# Shaping an antibody Fv against SpoVG

The target is the bacterial putative septation protein SpoVG: MEITDVRIYLRDNEKLKAFVTVTFDDDFVVRGMKVIDGNKGRFVAMPSRRRNDGTFQDIAHPINNDMREYIEEKVFKAYDEAVEKRKEELESETAAGPTAAEDAEEEEETEGIEETE

The starting antibody Fv is: VH: QVQLQQSGPRLVRPSQTLSLTCAISGDSISSSGYGWSWIRQSPSRGLEWLGRTFVDMGDFNDYAVSVKSRITVNPDTSRNQFTLQLNSVTPEDTALYYCARRTEHGDTLDIWGQGTLVTVSS VL: QSALTQPASVSGSPGQSITISCTGTSSVVESTKYFSWYQQHPDKAPKVLLYEVSKRASGVSSRFSGSKSGNTASLTISGLQAEDQADYHCSSVSYGFRIVFGGGTKLTVL

The two are predicted to dock like this:
Amino acid sequence: MEITDVRIYLRDNEKLKAFVTVTFDDDFVVRGMKVIDGNKGRFVAMPSRRRNDGTFQDIAHPINNDMREYIEEKVFKAYDEAVEKRKEELESETAAGPTAAEDAEEEEETEGIEETE
Amino acid sequence: QVQLQQSGPRLVRPSQTLSLTCAISGDSISSSGYGWSWIRQSPSRGLEWLGRTFVDMGDFNDYAVSVKSRITVNPDTSRNQFTLQLNSVTPEDTALYYCARRTEHGDTLDIWGQGTLVTVSS
Amino acid sequence: QSALTQPASVSGSPGQSITISCTGTSSVVESTKYFSWYQQHPDKAPKVLLYEVSKRASGVSSRFSGSKSGNTASLTISGLQAEDQADYHCSSVSYGFRIVFGGGTKLTVL
């Protein structure tokens, strides 16, 4: 079973860094995976549902460490690429014109100035 | 068959909030693999994608940079509809507004509402 | 301005083939499988013709075909008919799978 596509939807959040959609064998899609910046480092959380008692249960998950590591490798590679592309796009948008960009940058205190990443 | 029906005011004053509703029939807003989008069209800027929401597995919104500080797209699963709210409008927000269904893996807008011409003027 | 560049207008005679180009920047076209094309008649909503570069939407004539080369997607309409006179829009995705549109092309059938 191979991962054939990974979609990263970045979040501007301290701990929840992205929603992730993974396609296996070009045939099967798992939605609702997440990139989490946890206390012991980053990890990929599995999709889950809230039970009637308020707890959460994974609705899809790897059943061995090799599959978990494989998913994390593919997701983190895609995540790191998405972060780099976000930086490039923000730089392009804030460079929309010297005079306009200077006024917008000064007045906006934009995320681009924050280097929001 | 799936249809999108738009409603909302056609005239909004500057500085007010533009609010539009898109009602979905023939499918559920929670259907897997679809996003729900707002687009506008004006002679000067052509088609502009404004934003979207995904409802399945949690509300997941994203917006165009040009409007991100003023826009909210809200799903309402109980009424099978979604809304656009655009705050602090100016005459530059005058446009024909569309809602549309977005396929996730084709990234295309495969079903469109009928359009609502919104004029922003005093 | 738009991240995708289209010619403002093209024209052709009935029975001919025409091609409309859509060229993106390197940051947009690196997601090259997500080009889509829409047809829009006056006073109507856009209607999807092609997605994923070359796949036809349901009910779309085989006279409409799509291709890409590098950063440029192309829509080809063969056997041009009067009803093909419309505006044509390309779209793709930018960072974060945000949809971006071209400026549109007005096709005139002479």

All structures and binding outcomes here come from computed models of the complex, with nothing measured.

## CDR-H2 and the light-chain loops

The first mutant pairs heavy p.Phe54Ser with heavy p.Asp56Ile, both in CDR-H2 (numbering is sequential along each chain). It is predicted to lower affinity. In the starting design, heavy Phe54 rests against target Tyr9 and heavy Asp56 forms a salt bridge with target Arg31. The mutant cannot be placed reliably on the target, so the loss of the ring and the charge is only a plausible explanation.

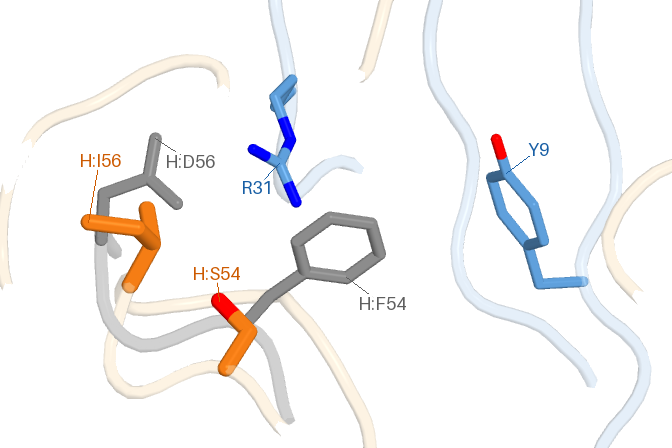
Heavy p.Phe54Ser and p.Asp56Ile, with old side chains in gray, new ones in orange, and target Tyr9 and Arg31 in blue. Each close-up shows one of several predicted models, with close polar atoms joined by dashes; some don't hold up in repeat predictions, and the text doesn't count them.

With light p.Gly96Asn, in CDR-L3, predicted affinity is far higher than that of the starting design. Glycine makes no steady contact, whereas asparagine lies against Tyr9 and Leu10 on a target strand and hydrogen-bonds to the Leu10 backbone. Its short amide seems well suited to an exposed backbone group. The binder also shifts, bringing heavy Met57 against target Gly32 and heavy Glu104 against target Arg7. This becomes the best design so far.

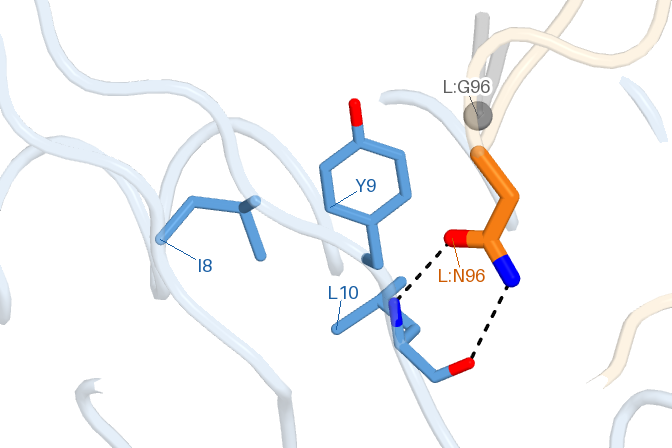
Light p.Gly96Asn beside target Ile8, Tyr9 and Leu10.

Modelling light p.Val28Ala, in CDR-L1, suggests poorer binding. Neither residue touches the target steadily, yet the binder moves and loses those new contacts of heavy Met57 and Glu104. Valine may support the loop's shape, and it stays.

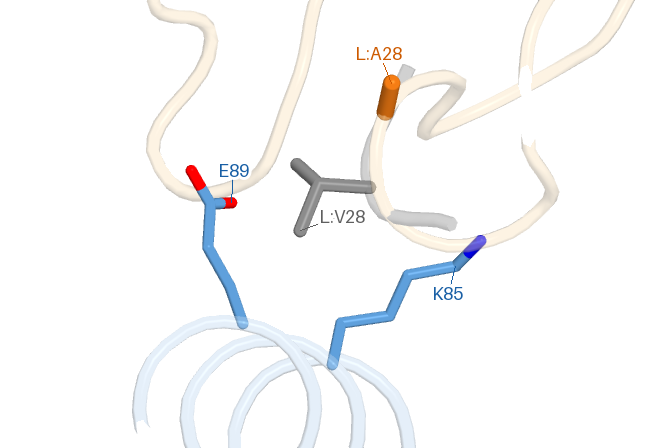
Light p.Val28Ala with target Lys85 and Glu89.

Heavy p.Arg52Gln in CDR-H2, together with light p.Asn96Tyr, gives an interface predicted to be worse than that of the best design so far. Heavy position 52 loses a glancing contact with target Tyr9. Light Tyr96 reaches target Leu10 and Arg86 but lacks the backbone hydrogen bond, and heavy Glu104 loses its hydrogen bond to target Tyr9. Either replacement could be responsible.

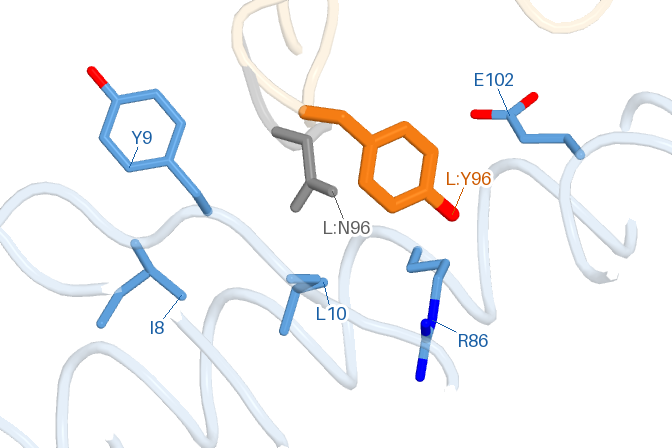
Light p.Asn96Tyr among target Tyr9, Leu10 and Arg86.

## Facing the target's strands and helix

The next mutant carries heavy p.Phe60Trp in CDR-H2 and heavy p.Asp107Lys in CDR-H3, and its predicted binding is far weaker. Heavy Phe60 sits against target Tyr9, Arg11 and Phe19, while heavy Asp107 pairs with target Arg7. No trustworthy arrangement emerges for the mutant. Lysine could repel the arginine, and tryptophan could be too bulky, but the two effects cannot be separated.

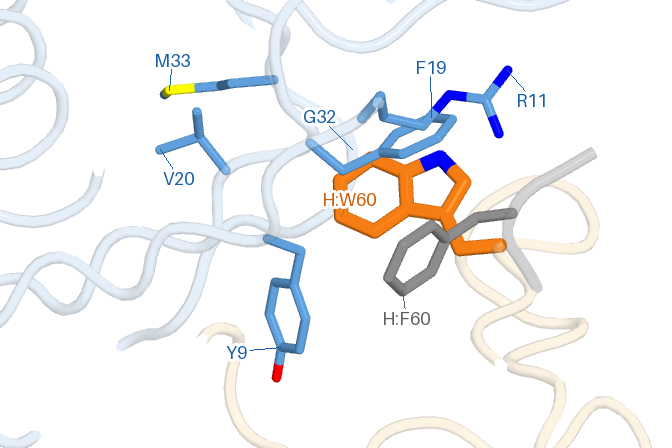
Heavy p.Phe60Trp, laid onto the earlier design's pose, near target Tyr9, Arg11 and Phe19.

With heavy p.His105Thr in CDR-H3 and light p.Phe97Asp in CDR-L3, the complex is expected to hold together far less tightly. Threonine gives up the histidine's contact with target Val29. Aspartate still touches target Tyr9 but loses the phenylalanine's contact with target Arg7, forming no salt bridge in its place. Removing both rings probably costs more than the scattered new contacts elsewhere repay.

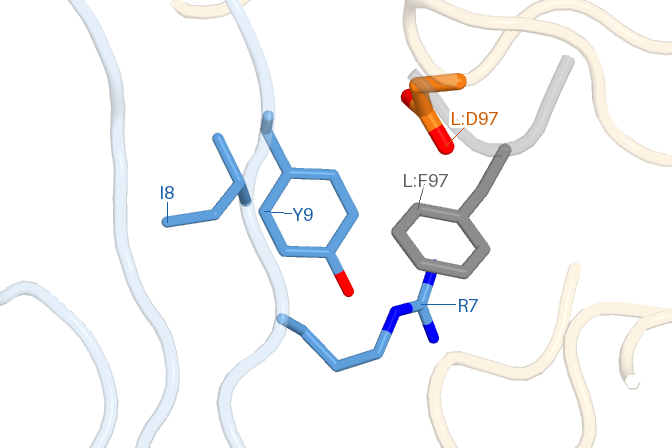
Light p.Phe97Asp beside target Arg7, Ile8 and Tyr9.

Combining light p.Ser27Tyr in CDR-L1 with light p.Asn96Tyr is predicted to lower affinity sharply. Light Tyr27 reaches target Glu89 and Ser92, where serine has no steady contact. Light Tyr96 touches target Leu10 and Glu89 and hydrogen-bonds to Arg86 in the target's helix. However, the bond to the Leu10 backbone disappears, and light Tyr95 loses its packing against target Arg86 and Glu89. The new contacts appear to displace more useful ones.

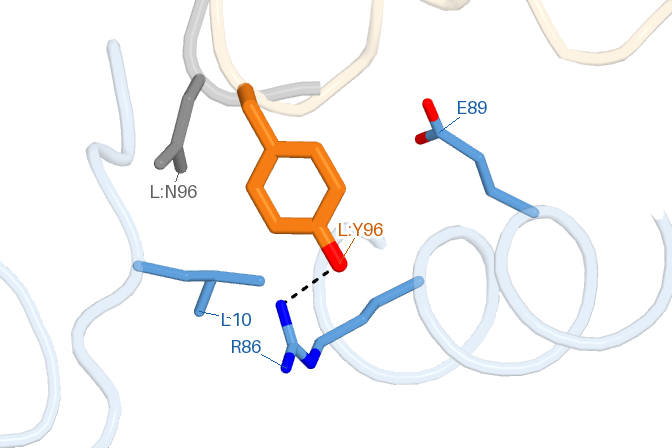
Light p.Asn96Tyr, with the old binder laid onto the new pose, near target Leu10, Arg86 and Glu89.

## In and around CDR-H1

For heavy p.Gly35Leu in CDR-H1 plus heavy p.Thr103Ile in CDR-H3, predicted affinity is similar to that of the best design so far. Neither position contacts the target steadily, before or after. A shift adds contacts, including a salt bridge from heavy Glu104 to target Arg7, while heavy Met57 leaves target Gly32. The pair is not carried forward.

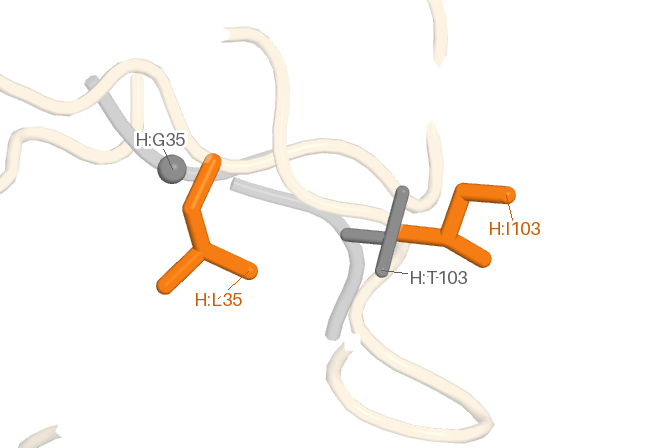
Heavy p.Gly35Leu and p.Thr103Ile, with no target residue close enough to draw.

Modelling heavy p.Gly33Pro, in CDR-H1, suggests essentially unchanged binding. Proline settles against target Arg31, which glycine only grazes, but the closer contact brings no clear benefit. Glycine stays.

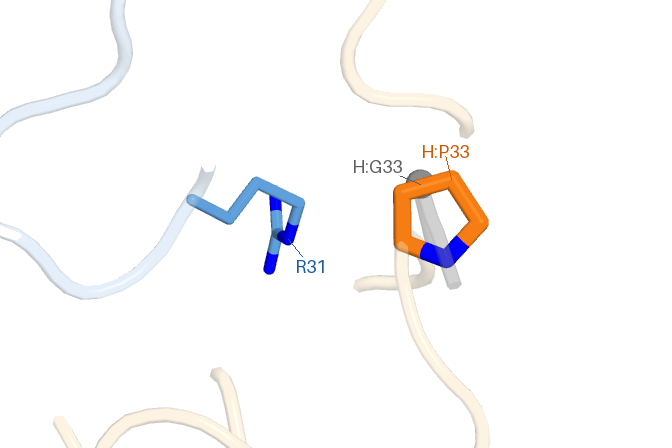
Heavy p.Gly33Pro beside target Arg31.

## Position 96 in CDR-L3

The interface with light p.Asn96Val is predicted to be worse than that of the best design so far. Valine only brushes target Tyr9, Leu10, Arg86 and Glu89, and its side chain cannot hydrogen-bond to the Leu10 backbone. Light Tyr95 also slips from target Arg86 and Glu89 toward Lys85. As a lone replacement, this supports a role for the asparagine's amide.

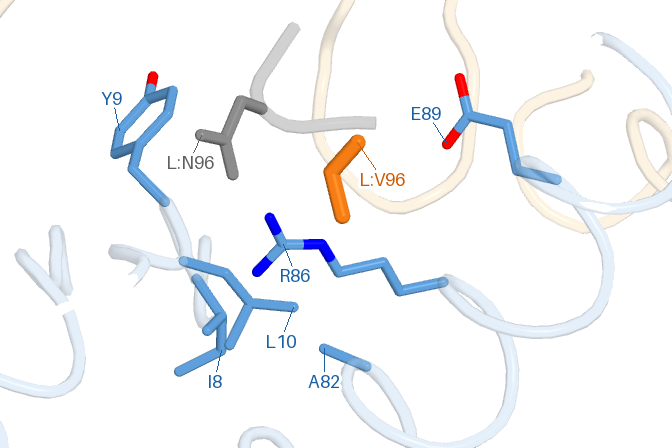
Light p.Asn96Val among target Tyr9, Leu10, Arg86 and Glu89.

Next comes light p.Asn96Phe, whose computed binding is weaker than that of the best design so far. The ring leaves the target's strand for Lys85, Arg86 and Glu89 in the helix. New salt bridges form elsewhere, but heavy Met57 loses target Arg31 and Gly32. As with tyrosine, added bulk seems a poor trade for the backbone hydrogen bond, and asparagine stays.

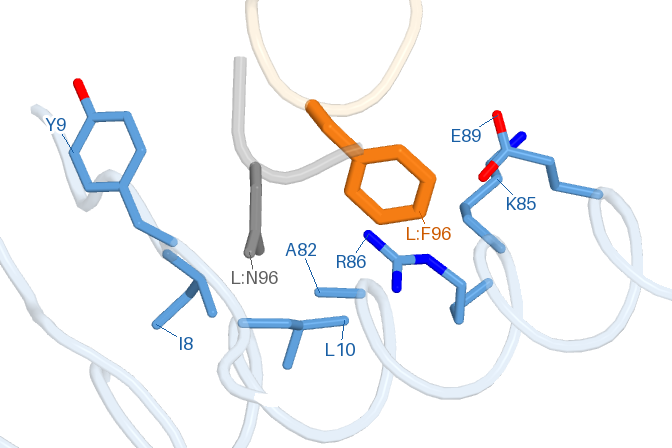
Light p.Asn96Phe with target Tyr9, Leu10, Lys85, Arg86 and Glu89.

## Loop positions off the contact surface

With heavy p.Gly106Thr in CDR-H3 and light p.Val29Ile in CDR-L1, the Fv is expected to bind more tightly. Neither position makes steady target contact in either form, and the binder shifts so that heavy Met57 leaves target Gly32. The contacts do not explain the gain. Both replacements enter the best design so far.

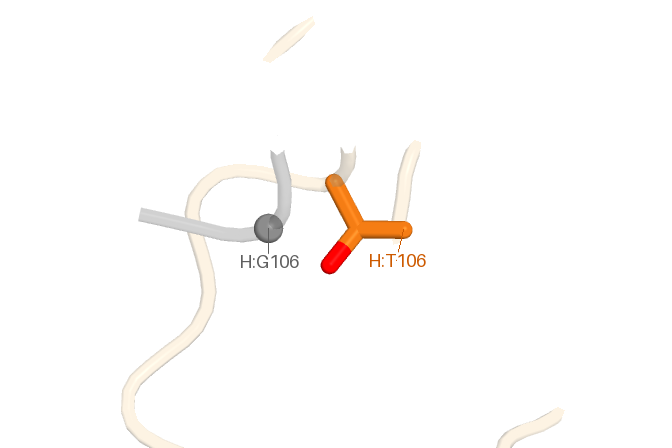
Heavy p.Gly106Thr, with no target residue close enough to draw.

On this background, heavy p.Gly35Leu alone is predicted to enhance affinity. Like glycine, leucine has no steady target contact, but the binder moves and heavy Phe54 gains contact with target Arg31. Leucine may help position the neighbouring loops. Its earlier neutral result could reflect either the accompanying heavy p.Thr103Ile or the different background. This replacement is kept.

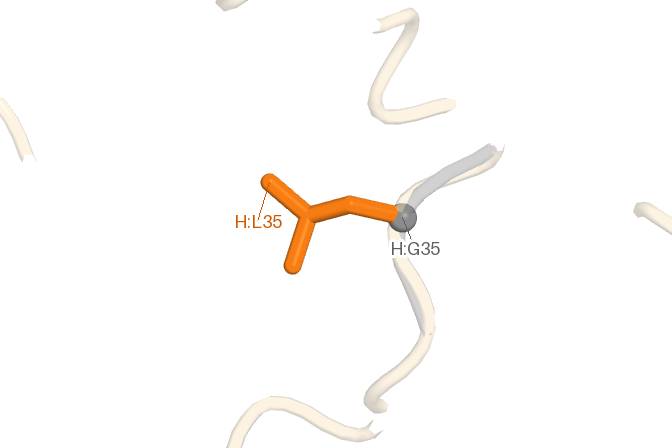
Heavy p.Gly35Leu, with the old binder laid onto the new pose and no target residue close enough to draw.

## Around target Arg7 and Tyr9

With light p.Phe97Thr, in CDR-L3, predicted affinity is lower than that of the best design so far. Threonine keeps contact with target Tyr9 but loses Arg7, just as aspartate does. Heavy Glu104 also loses its salt bridge to that arginine, and heavy Phe60 leaves target Tyr9. The broad ring of light Phe97 probably helps organize this patch, and it stays.

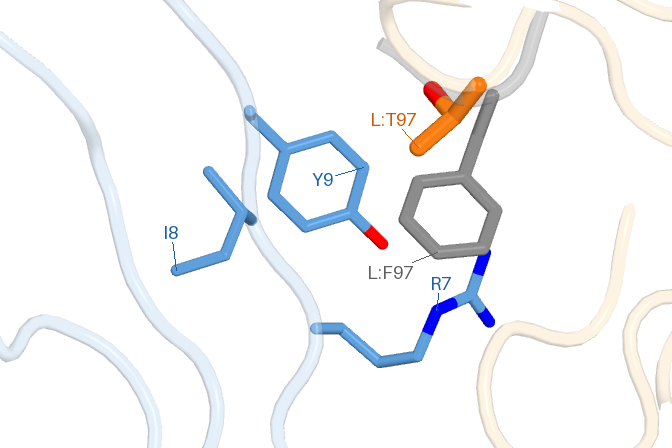
Light p.Phe97Thr beside target Arg7, Ile8 and Tyr9.

Modelling heavy p.Phe60Leu in CDR-H2 with heavy p.Glu104Trp in CDR-H3 suggests about the same binding. Leucine preserves the contacts with target Tyr9 and Phe19. Tryptophan keeps the backbone hydrogen bond to target Arg7, but gives up salt bridges to Arg7 and Arg31 and a hydrogen bond to Tyr9. It lies across target Arg7, Thr21 and Val29, so added packing may offset the lost polar contacts. The pair is not adopted.

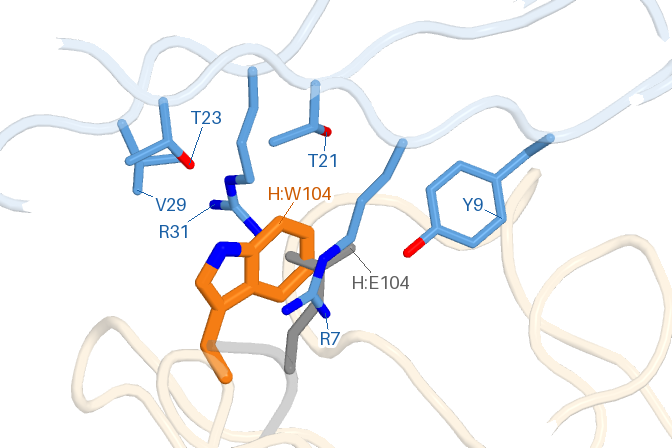
Heavy p.Glu104Trp among target Arg7, Tyr9, Thr21, Val29 and Arg31.

## The whole interface

The best design overall carries light p.Val29Ile and p.Gly96Asn with heavy p.Gly35Leu and p.Gly106Thr, and is predicted to bind far better than the start.

Its sequence is: VH: QVQLQQSGPRLVRPSQTLSLTCAISGDSISSSGYLWSWIRQSPSRGLEWLGRTFVDMGDFNDYAVSVKSRITVNPDTSRNQFTLQLNSVTPEDTALYYCARRTEHTDTLDIWGQGTLVTVSS VL: QSALTQPASVSGSPGQSITISCTGTSSVIESTKYFSWYQQHPDKAPKVLLYEVSKRASGVSSRFSGSKSGNTASLTISGLQAEDQADYHCSSVSYNFRIVFGGGTKLTVL

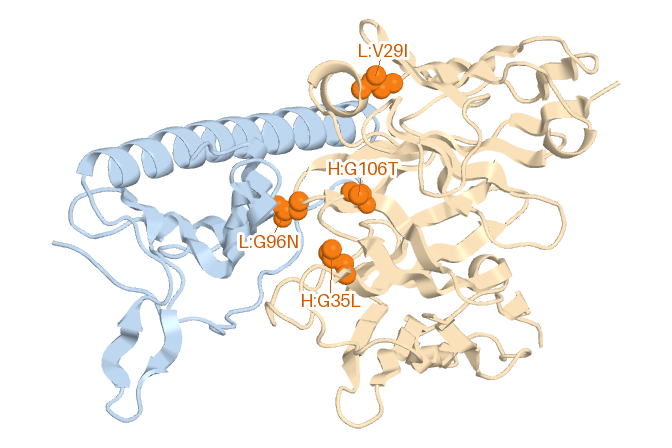
The final complex, with the target in pale blue, the binder in pale orange and side chains that differ from the start as orange spheres.

The predictions favor a binder that covers the target's strands around Arg7, Tyr9 and Phe19 with nonpolar side chains. Heavy Phe54, heavy Phe60 and light Phe97 supply these, although leucine at heavy 60 is tolerated in one paired mutant. Acidic residues meet the target's arginines: heavy Asp56 pairs with Arg31, heavy Asp107 with Arg7, and heavy Glu104 with both, though that same mutant accommodates tryptophan at heavy 104.

The clearest preference is for asparagine at light 96, whose amide reaches the target's Leu10 backbone while neighbouring light Tyr95 lies along the helix. Away from direct contact, the models favor keeping light Val28, and adding heavy Leu35 alongside heavy Thr106 and light Ile29.

The predictions argue against hydrophobic or bulky residues at light 96 and small ones at light 97. On the less certain evidence of paired replacements, they also discourage removing or reversing the charges of the heavy-chain aspartates that face the target's arginines.